Fitting a nanobody to an HK97 gp10 family phage protein

A surface that mixes greasy and charged groups sets a binder two tasks: it must shield the nonpolar patches from water, and it must leave each nearby charge with either solvent or a partner. The site considered here, on an HK97 gp10 family phage protein from Sphingobium, is such a surface. Its helices display tyrosines beside lysine and arginine, while its loops carry aliphatic side chains, glycines and many carboxylates.

Target sequence: MKIDFSDIEFNMDEDIELTEAQLLEYVQKTTLDAQRDLILATPIRDGTARRGWVSTTPSKPYEEGVIENNVEYISSLNDGSSKQAPANFVENVVERYNQTGGE

Starting nanobody sequence: QVQLVETGGGLVQAGGSLRLSCAASGSTSSLYSMGWFRQAPGKEREFVATILWIGSKTYYADSVKGRFTISRDNGKNMVYLQMHSLKPEDTAIYYCAAALTLTVRREEAFDYWGQGTQVTVSS

Computed backbone of the complex, before any changes:
């Protein structure tokens, strides 16, 4: 399972003007915060799945942050196979960080 | 995960001053935007001011520019709205709001809301 934070600059309020360094810092921190929340949302009894979340933060402006989990059953967990996590818990976490205030 | 509590509301005469405080608790390290909205009787809730954690950027509704100042402590725990030159038109319930993303004025982009504090400006 691979999640990227593409278009994060297009989802910001148009009034916001960031330097390239500020945008990079924002994407880096957002990626790490989302990884933490994915770990916390993963069934607590499944240490393998929880440890499976790996992030790659960008090193240059306009690169996306990436979070991956290559545990073979991670999609089944996200479909609600465990009572410790609802279906679509991955999407629920990601929406908190990629949400825009308007259409 | 984040709880917001407003304090400092009350009754004040026109031309007076008031300072609102918003205390955030919980997972506050993830907040990028905090701000104030207000709702007057019979009106829709409107944007007042927002402060971003990046670049110390602040934004104001035109109706409060030059009279209101939004500020924060060094952490992500406290945001203040200093109000000067208050007018009867400023009478409203003032809500603190916080977001996980960079946003300024779009209500739907704010993830957490306080219960509000009443500000009443008499003539």
């Amino acid at each position: 399972m691979k999640i990227d934070f593409s278009d994060i600059e297009f989802n910001m309020d148009e009034d916001i003007e960031l330097t390239e360094a500020q945008l990079l810092e924002y994407v880096q921190k957002t990626t790490l915060d989302a990884q933490r929340d994915l770990i916390l949302a993963t069934p607590i009894r499944d240490g393998t799945a929880r440890r499976g979340w790996v992030s790659t933060t960008p090193s240059k402006p306009y690169e996306e942050g990436v979070i991956e989990n290559n545990v073979e059953y991670i999609s089944s967990l996200n479909d609600g196979s465990s009572k410790q996590a609802p279906a679509n818990f991955v999407e629920n976490v990601v929406e908190r960080y990629n949400q825009t205030g308007g259409e | 995960q984040v709880q917001l509590v407003e304090t400092g509301g009350g009754l004040v005469q026109a031309g007076g001053s008031l300072r609102l405080s918003c205390a955030a608790s919980g997972s506050t390290s993830s907040l990028y935007s905090m701000g104030w909205f207000r709702q007057a009787p019979g009106k829709e809730r409107e944007f007042v001011a927002t402060i971003l954690w990046i670049g110390s950027k602040t934004y104001y509704a035109d109706s409060v520019k030059g009279r209101f100042t939004i500020s924060r402590d060094n952490g992500k725990n406290m945001v203040y709205l200093q109000m000067h030159s208050l007018k009867p038109e400023d009478t409203a319930i003032y809500y603190c709001a916080a977001a996980l993303t960079l946003t300024v004025r779009r209500e739907e982009a704010f993830d957490y809301w306080g219960q509000g504090t009443q500000v009443t400006v008499s003539s």

Residues are numbered sequentially along each chain, not by an antibody scheme. The structures and binding effects described here, however plausible, are predictions and not measurements. Each variant is made from the baseline, the best design up to that point, and is compared with it.

The first variant combines Y32L in CDR1 with Y112S in CDR3, and its predicted affinity is much higher. Leu32 rests against target Tyr26 and Lys29, as the tyrosine did, and position 112 has no lasting contact in either form. Elsewhere, binder Leu100 gains packing with target Tyr97, and binder Arg106 gains a hydrogen bond to the backbone of target Asn11. The smaller leucine may let the nanobody settle more closely, although the two mutations cannot be separated. Both enter the baseline.

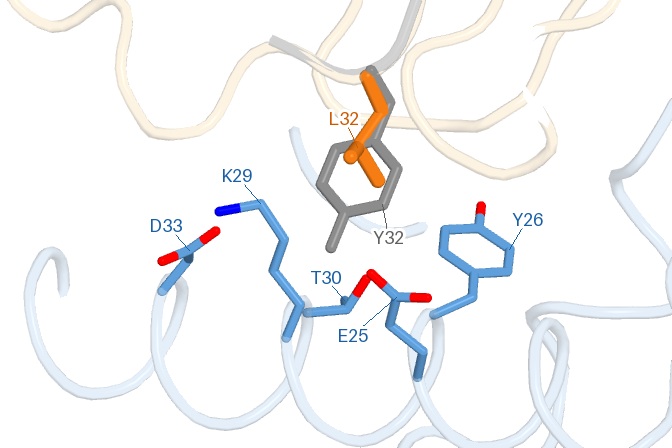
Y32L near target Tyr26 and Lys29, with the old side chain in gray, the new one in orange and target residues in blue. Only one of the repeated predictions is pictured each time, with dashes for its possible hydrogen bonds; the discussion ignores those that don't recur across predictions.

R105I with E108L is expected to reduce affinity greatly. In the baseline, Arg105 of CDR3 forms a salt bridge with target Asp15 and uses its backbone to hydrogen bond with target Asp13, while binder Glu108 only grazes the target. The variant cannot be placed reliably and is discarded. A likely cost is that isoleucine offers the acidic loop no countercharge.

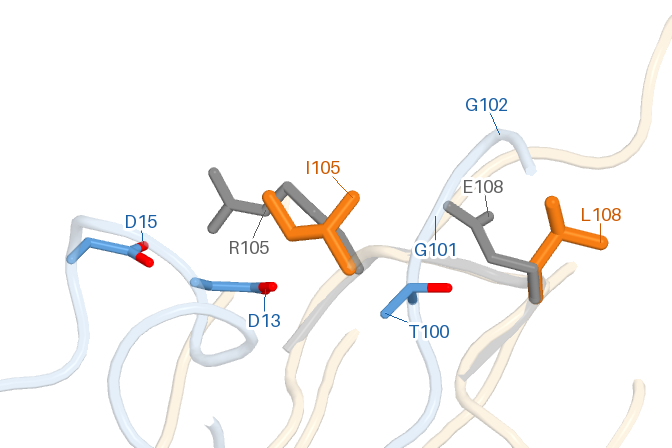
R105I and E108L overlaid on the baseline pose, with target Asp13, Asp15 and Gly102.

For G55A with L102G, the predicted effect is strongly negative. Gly55 of CDR2 merely brushes target Gln22, but Leu102 of CDR3 nestles among target Met12, Leu18 and Tyr26, with a hydrogen bond from its backbone to that tyrosine. No dependable complex emerges. Glycine presumably leaves this nonpolar cluster uncovered and loosens the loop, though the alanine may also contribute.

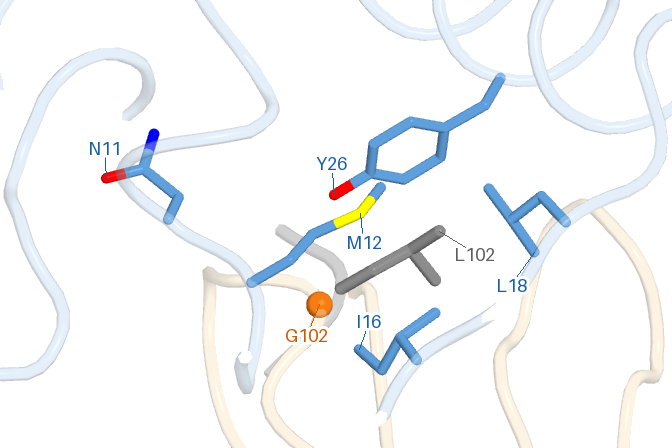
L102G among target Met12, Ile16, Leu18 and Tyr26.

Predicted affinity is also much lower with T101I and L102F. Binder Thr101 ordinarily lies against target Tyr97, and binder Leu102 against the cluster around target Tyr26. Both replacements add nonpolar bulk, yet the binding mode becomes uncertain. A rigid phenyl ring may not fit a space that accepts a branched leucine, since hydrophobic surface helps only when the shapes match.

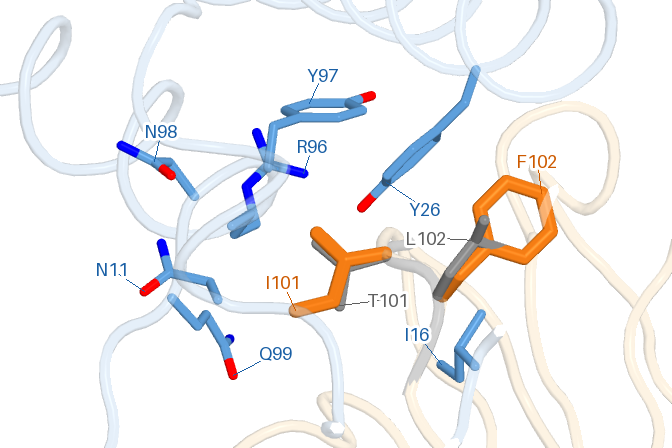
T101I and L102F overlaid on the baseline pose, with target Ile16, Tyr26 and Tyr97.

Pairing S30H with F110I has a large negative predicted effect. Ser30 of CDR1 sits against target Asp33, and Phe110 of CDR3 has only a glancing contact with target Gln99. These modest contacts do little to explain why the variant finds no convincing placement. Histidine could crowd the helix, or the phenylalanine could be supporting the shape of CDR3.

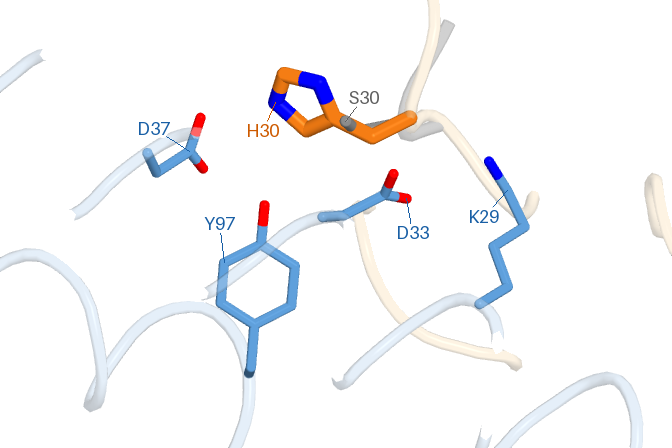
S30H beside target Lys29, Asp33 and Asp37.

G55Q with R106Y is expected to reduce affinity sharply. Arg106 of CDR3 pairs with target Asp13 and hydrogen bonds to the backbone of target Asn11, whereas binder Gly55 lies at the fringe near target Gln22. No reliable complex is found. A stiff aromatic ring may sit poorly among the target's loops, and replacing glycine may strain CDR2.

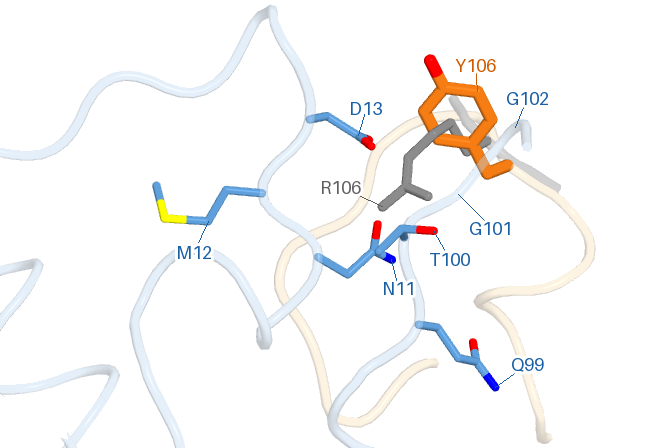
R106Y near target Asn11, Asp13 and Gly101.

Two CDR2 mutations, L52W and I54P, give a far lower predicted affinity. In the baseline, Leu52 covers target Ile16, and Ile54 lies along the target helix at Gln22, Glu25 and Tyr26. Tryptophan demands much more room, while proline restricts the backbone and removes an amide hydrogen. Either could explain why the variant has no well-defined bound position.

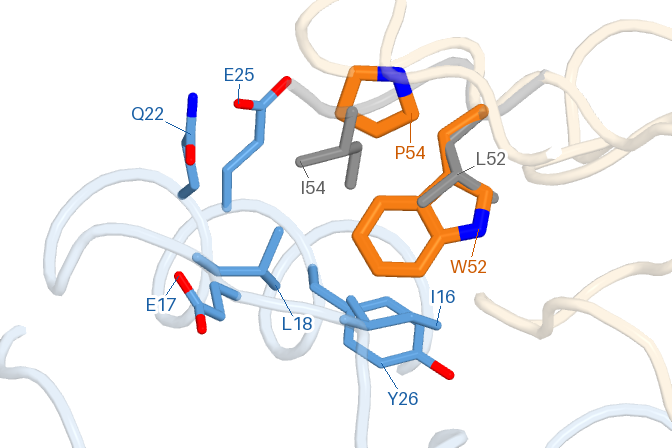
L52W and I54P overlaid on the baseline pose, with target Ile16, Gln22, Glu25 and Tyr26.

The predicted effect of L32Y with Y59D is strongly negative. The first mutation restores the original tyrosine where leucine meets target Tyr26 and Lys29. The second replaces a CDR2 ring that leans on target Asp15 with a carboxylate. Repulsion between the two aspartates is a reasonable inference, perhaps compounded by the reversion, but there is no trustworthy complex in which to check it.

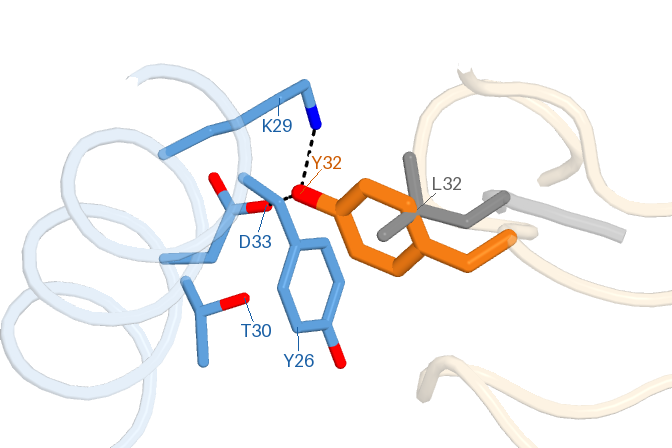
L32Y beside target Tyr26, Lys29 and Asp33.

With I54Y and L102Y, predicted affinity is much lower. Both original side chains touch target Tyr26, one from CDR2 and the other from CDR3, and the variant cannot be positioned with confidence. Two added rings may overcrowd this region, and the tyrosine at 102 would also bring a hydroxyl toward the nonpolar target residues Met12 and Leu18.

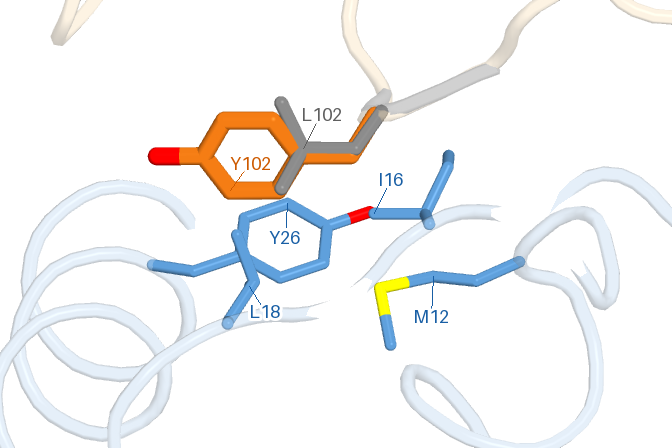
L102Y overlaid on the baseline pose, with target Met12, Leu18 and Tyr26.

Y59T with R106M is likewise expected to reduce affinity greatly. Threonine is probably too short to reproduce the contact of binder Tyr59 with target Asp15, and methionine cannot supply the polar interactions of binder Arg106 with target Asn11 and Asp13. Either loss might underlie the uncertain binding mode. The baseline still carries only Y32L and Y112S.

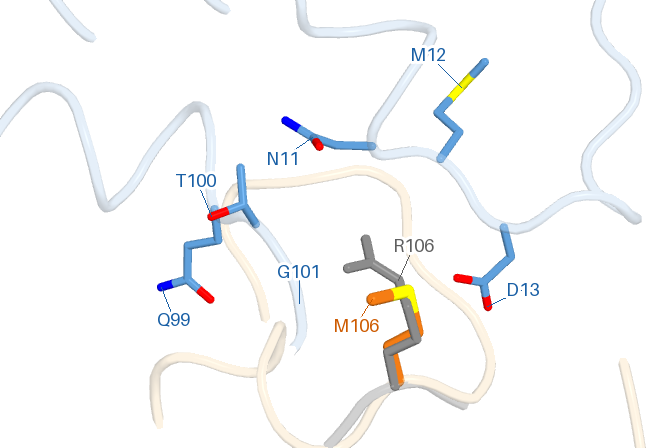
R106M overlaid on the baseline pose, with target Asn11, Asp13 and Gly101.

L100I with T101I is expected to enhance affinity. In CDR3, Ile100 keeps the leucine's contacts with target Arg96 and Tyr97, while Ile101 retains target Tyr97 and also reaches target Gln99. Binder Asp111 gains a salt bridge with target Arg96, and binder Tyr59 a hydrogen bond to the backbone of target Asp15. The isoleucines plausibly make a better nonpolar cover for the end of this helix. Because T101I is accepted here, L102F becomes the likelier cause of their earlier joint result. Both isoleucines are carried forward.

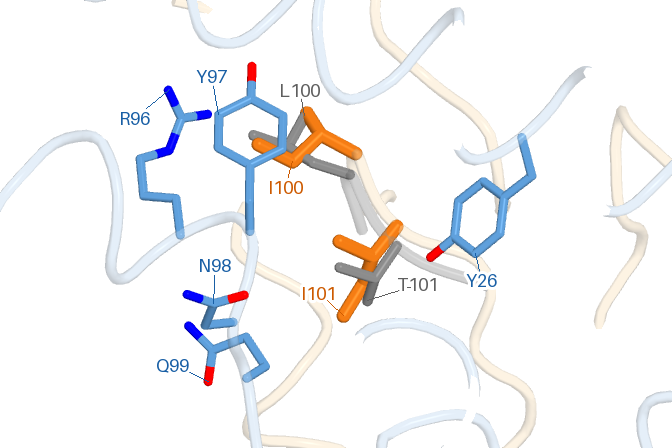
L100I and T101I beside target Arg96, Tyr97 and Gln99.

Against this new baseline, V104H with R106S has a much lower predicted affinity. Binder Val104 contacts target Asp13 and Ile16 and hydrogen bonds to that aspartate through its backbone, while binder Arg106 now rests against target Asp13 and Gly101. The variant yields no reliable structure with the target. Histidine may be too large and polar for the valine's place, and serine may have too little reach.

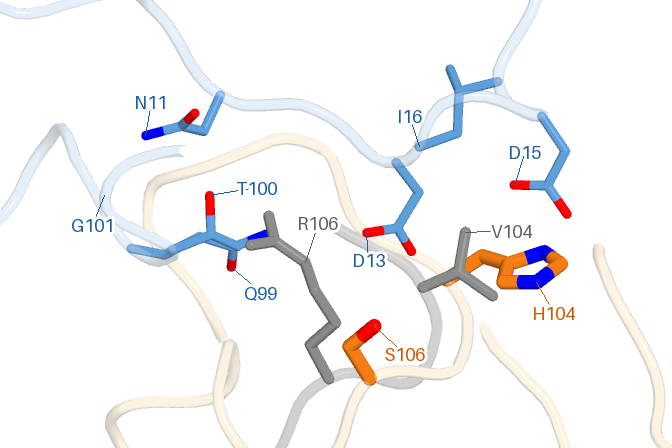
V104H and R106S near target Asp13, Ile16 and Gly101.

A large negative effect is predicted for I100K with R105Q. Lysine brings a positive charge to where binder Ile100 meets target Arg96 and Tyr97, and glutamine removes the charge that binder Arg105 offers target Asp15. Both look electrostatically unfavorable, although the bound arrangement is too uncertain to confirm either explanation.

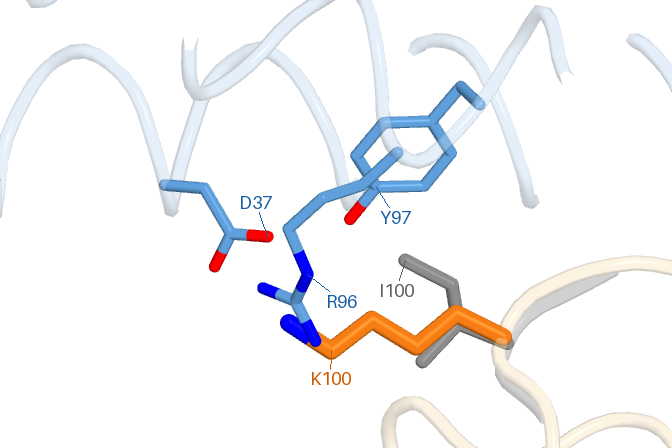
I100K overlaid on the baseline pose, with target Asp37, Arg96 and Tyr97.

W53I with I100L is expected to reduce affinity greatly. Position 53 of CDR2 makes no persistent target contact before or after, and the restored Leu100 touches target Arg96 and Tyr97 just as isoleucine does. The contacts do not explain this result. Tryptophan might help to shape CDR2, or the branching at position 100 might matter.

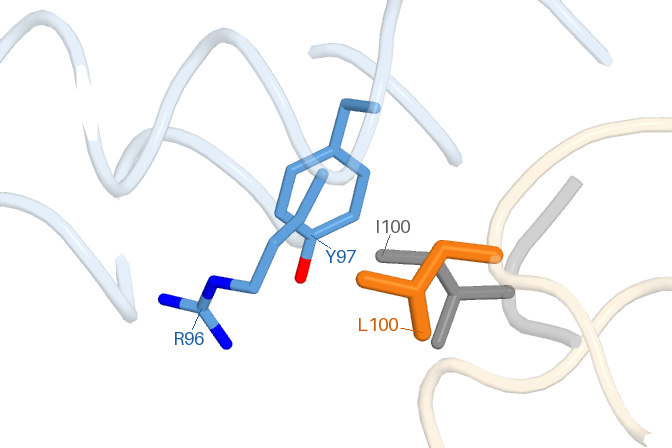
I100L beside target Arg96 and Tyr97.

For the CDR1 pair S30L and L32D, predicted affinity is lower. Position 30 trades a hydrogen bond to target Arg36 for packing with target Asp33 and a backbone hydrogen bond to target Lys29. Binder Asp32 forms a salt bridge with that lysine, but gives up the packing against target Tyr26 and lies near the like charge of target Asp33.

Binder Trp53 gains contact with target Glu25 and Lys29, yet binder Tyr59 loses its hydrogen bond to target Asp15, binder Leu102 its contact with target Leu18, and binder Asp111 its salt bridge with target Arg96. The new interactions apparently do not repay these losses, and the baseline stands.

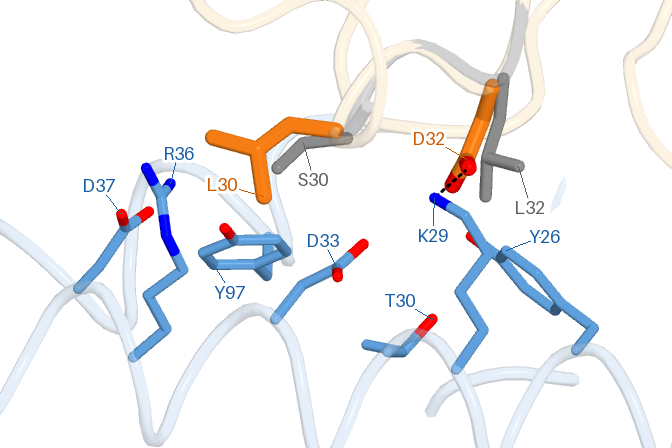
S30L and L32D near target Tyr26, Lys29, Asp33 and Arg36.

I101G with E108T has a strongly negative predicted effect. Where binder Ile101 lay against target Tyr97 and Gln99, glycine only skims target Tyr26, and binder position 108 remains marginal. Binder Tyr59 loses its contacts with target Asp15, and the backbone of binder Leu102 loses its hydrogen bond to target Tyr26. This pattern suggests that the isoleucine both covers the target and steadies its neighbors.

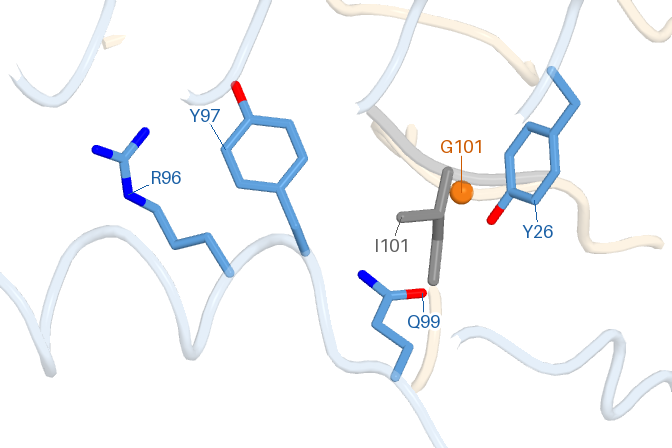
I101G near target Tyr26, Tyr97 and Gln99.

Predicted affinity is far lower for I54M with L102H. Methionine puts a more flexible chain where binder Ile54 meets target Gln22, Glu25 and Tyr26, and histidine puts a polar ring where binder Leu102 meets target Leu18 and Tyr26. No convincing complex results. As with glycine, phenylalanine and tyrosine at 102, the outcome is consistent with a need for leucine's aliphatic shape, though none of these mutations is made alone.

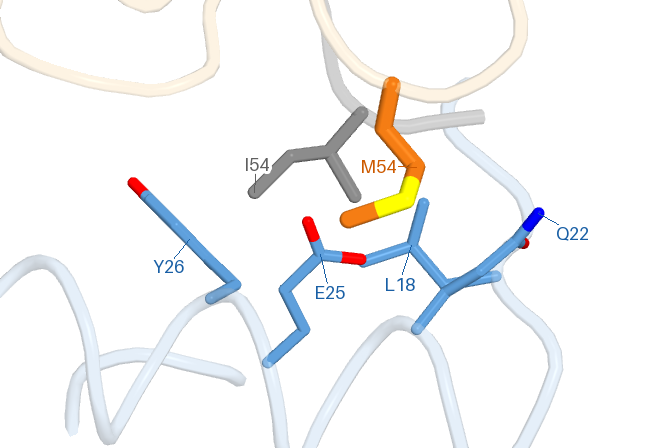
I54M overlaid on the baseline pose, with target Gln22, Glu25 and Tyr26.

S29E with R106N has a positive predicted effect. In CDR1, Glu29 keeps the serine's backbone hydrogen bond to target Lys29, with no new salt bridge evident. Binder Asn106 gives up the arginine's packing against target Asp13 and Gly101, and instead hydrogen bonds to the backbones of target Thr100 and Gly102, resting against the latter. Binder Thr103 gains packing and a hydrogen bond with the backbone of target Gly101, while binder Tyr59 loses its hydrogen bond to target Asp15.

A positive charge at 106 is therefore dispensable in this setting. A compact amide may match the exposed backbone better than tyrosine, methionine or serine, although Glu29 could share the credit. Both mutations are kept.

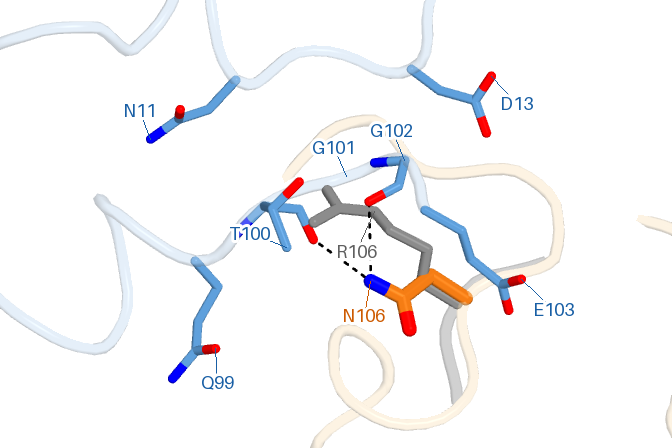
R106N near target Asp13, Thr100, Gly101 and Gly102.

This variant is the best design overall. It carries S29E, Y32L, L100I, T101I, R106N and Y112S, its interface is modelled with confidence, and its predicted affinity is much higher than that of the starting nanobody.

Final nanobody sequence: QVQLVETGGGLVQAGGSLRLSCAASGSTESLLSMGWFRQAPGKEREFVATILWIGSKTYYADSVKGRFTISRDNGKNMVYLQMHSLKPEDTAIYYCAAAIILTVRNEEAFDSWGQGTQVTVSS

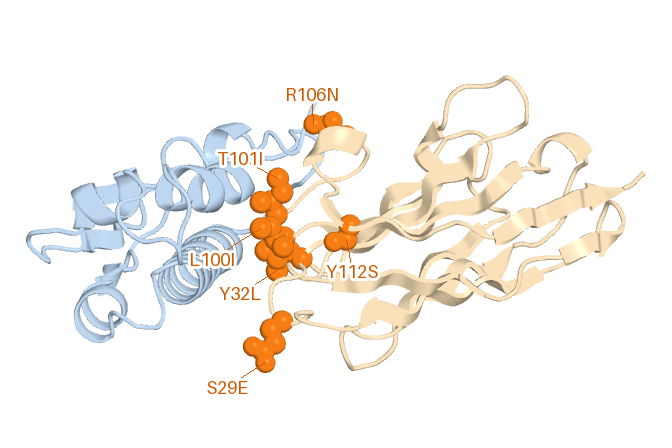
The final complex, with the target in pale blue, the binder in pale orange and side chains that differ from the start as orange spheres.

For this target, the predictions favor branched aliphatic side chains at the center of the interface. Binder Leu32, Ile54 and Leu102 surround target Tyr26, binder Ile100 and Ile101 cover target Tyr97, and binder Leu52 and Val104 meet target Ile16. Around them, the favored polar groups have specific partners: binder Arg105 with target Asp15, binder Asp111 with target Arg96, and binder Thr103 and Asn106 with the backbone of the target's C-terminal tail.

The predictions disfavor rings in place of the binder's central aliphatic residues, glycine at 101 or 102, and loss of the charge at 105. They also disfavor like charges facing the target, such as aspartate at binder position 32 or 59 and lysine at 100. Because every variant changes two residues, each preference is an inference, firmest where several variants agree, as they do for leucine at 102.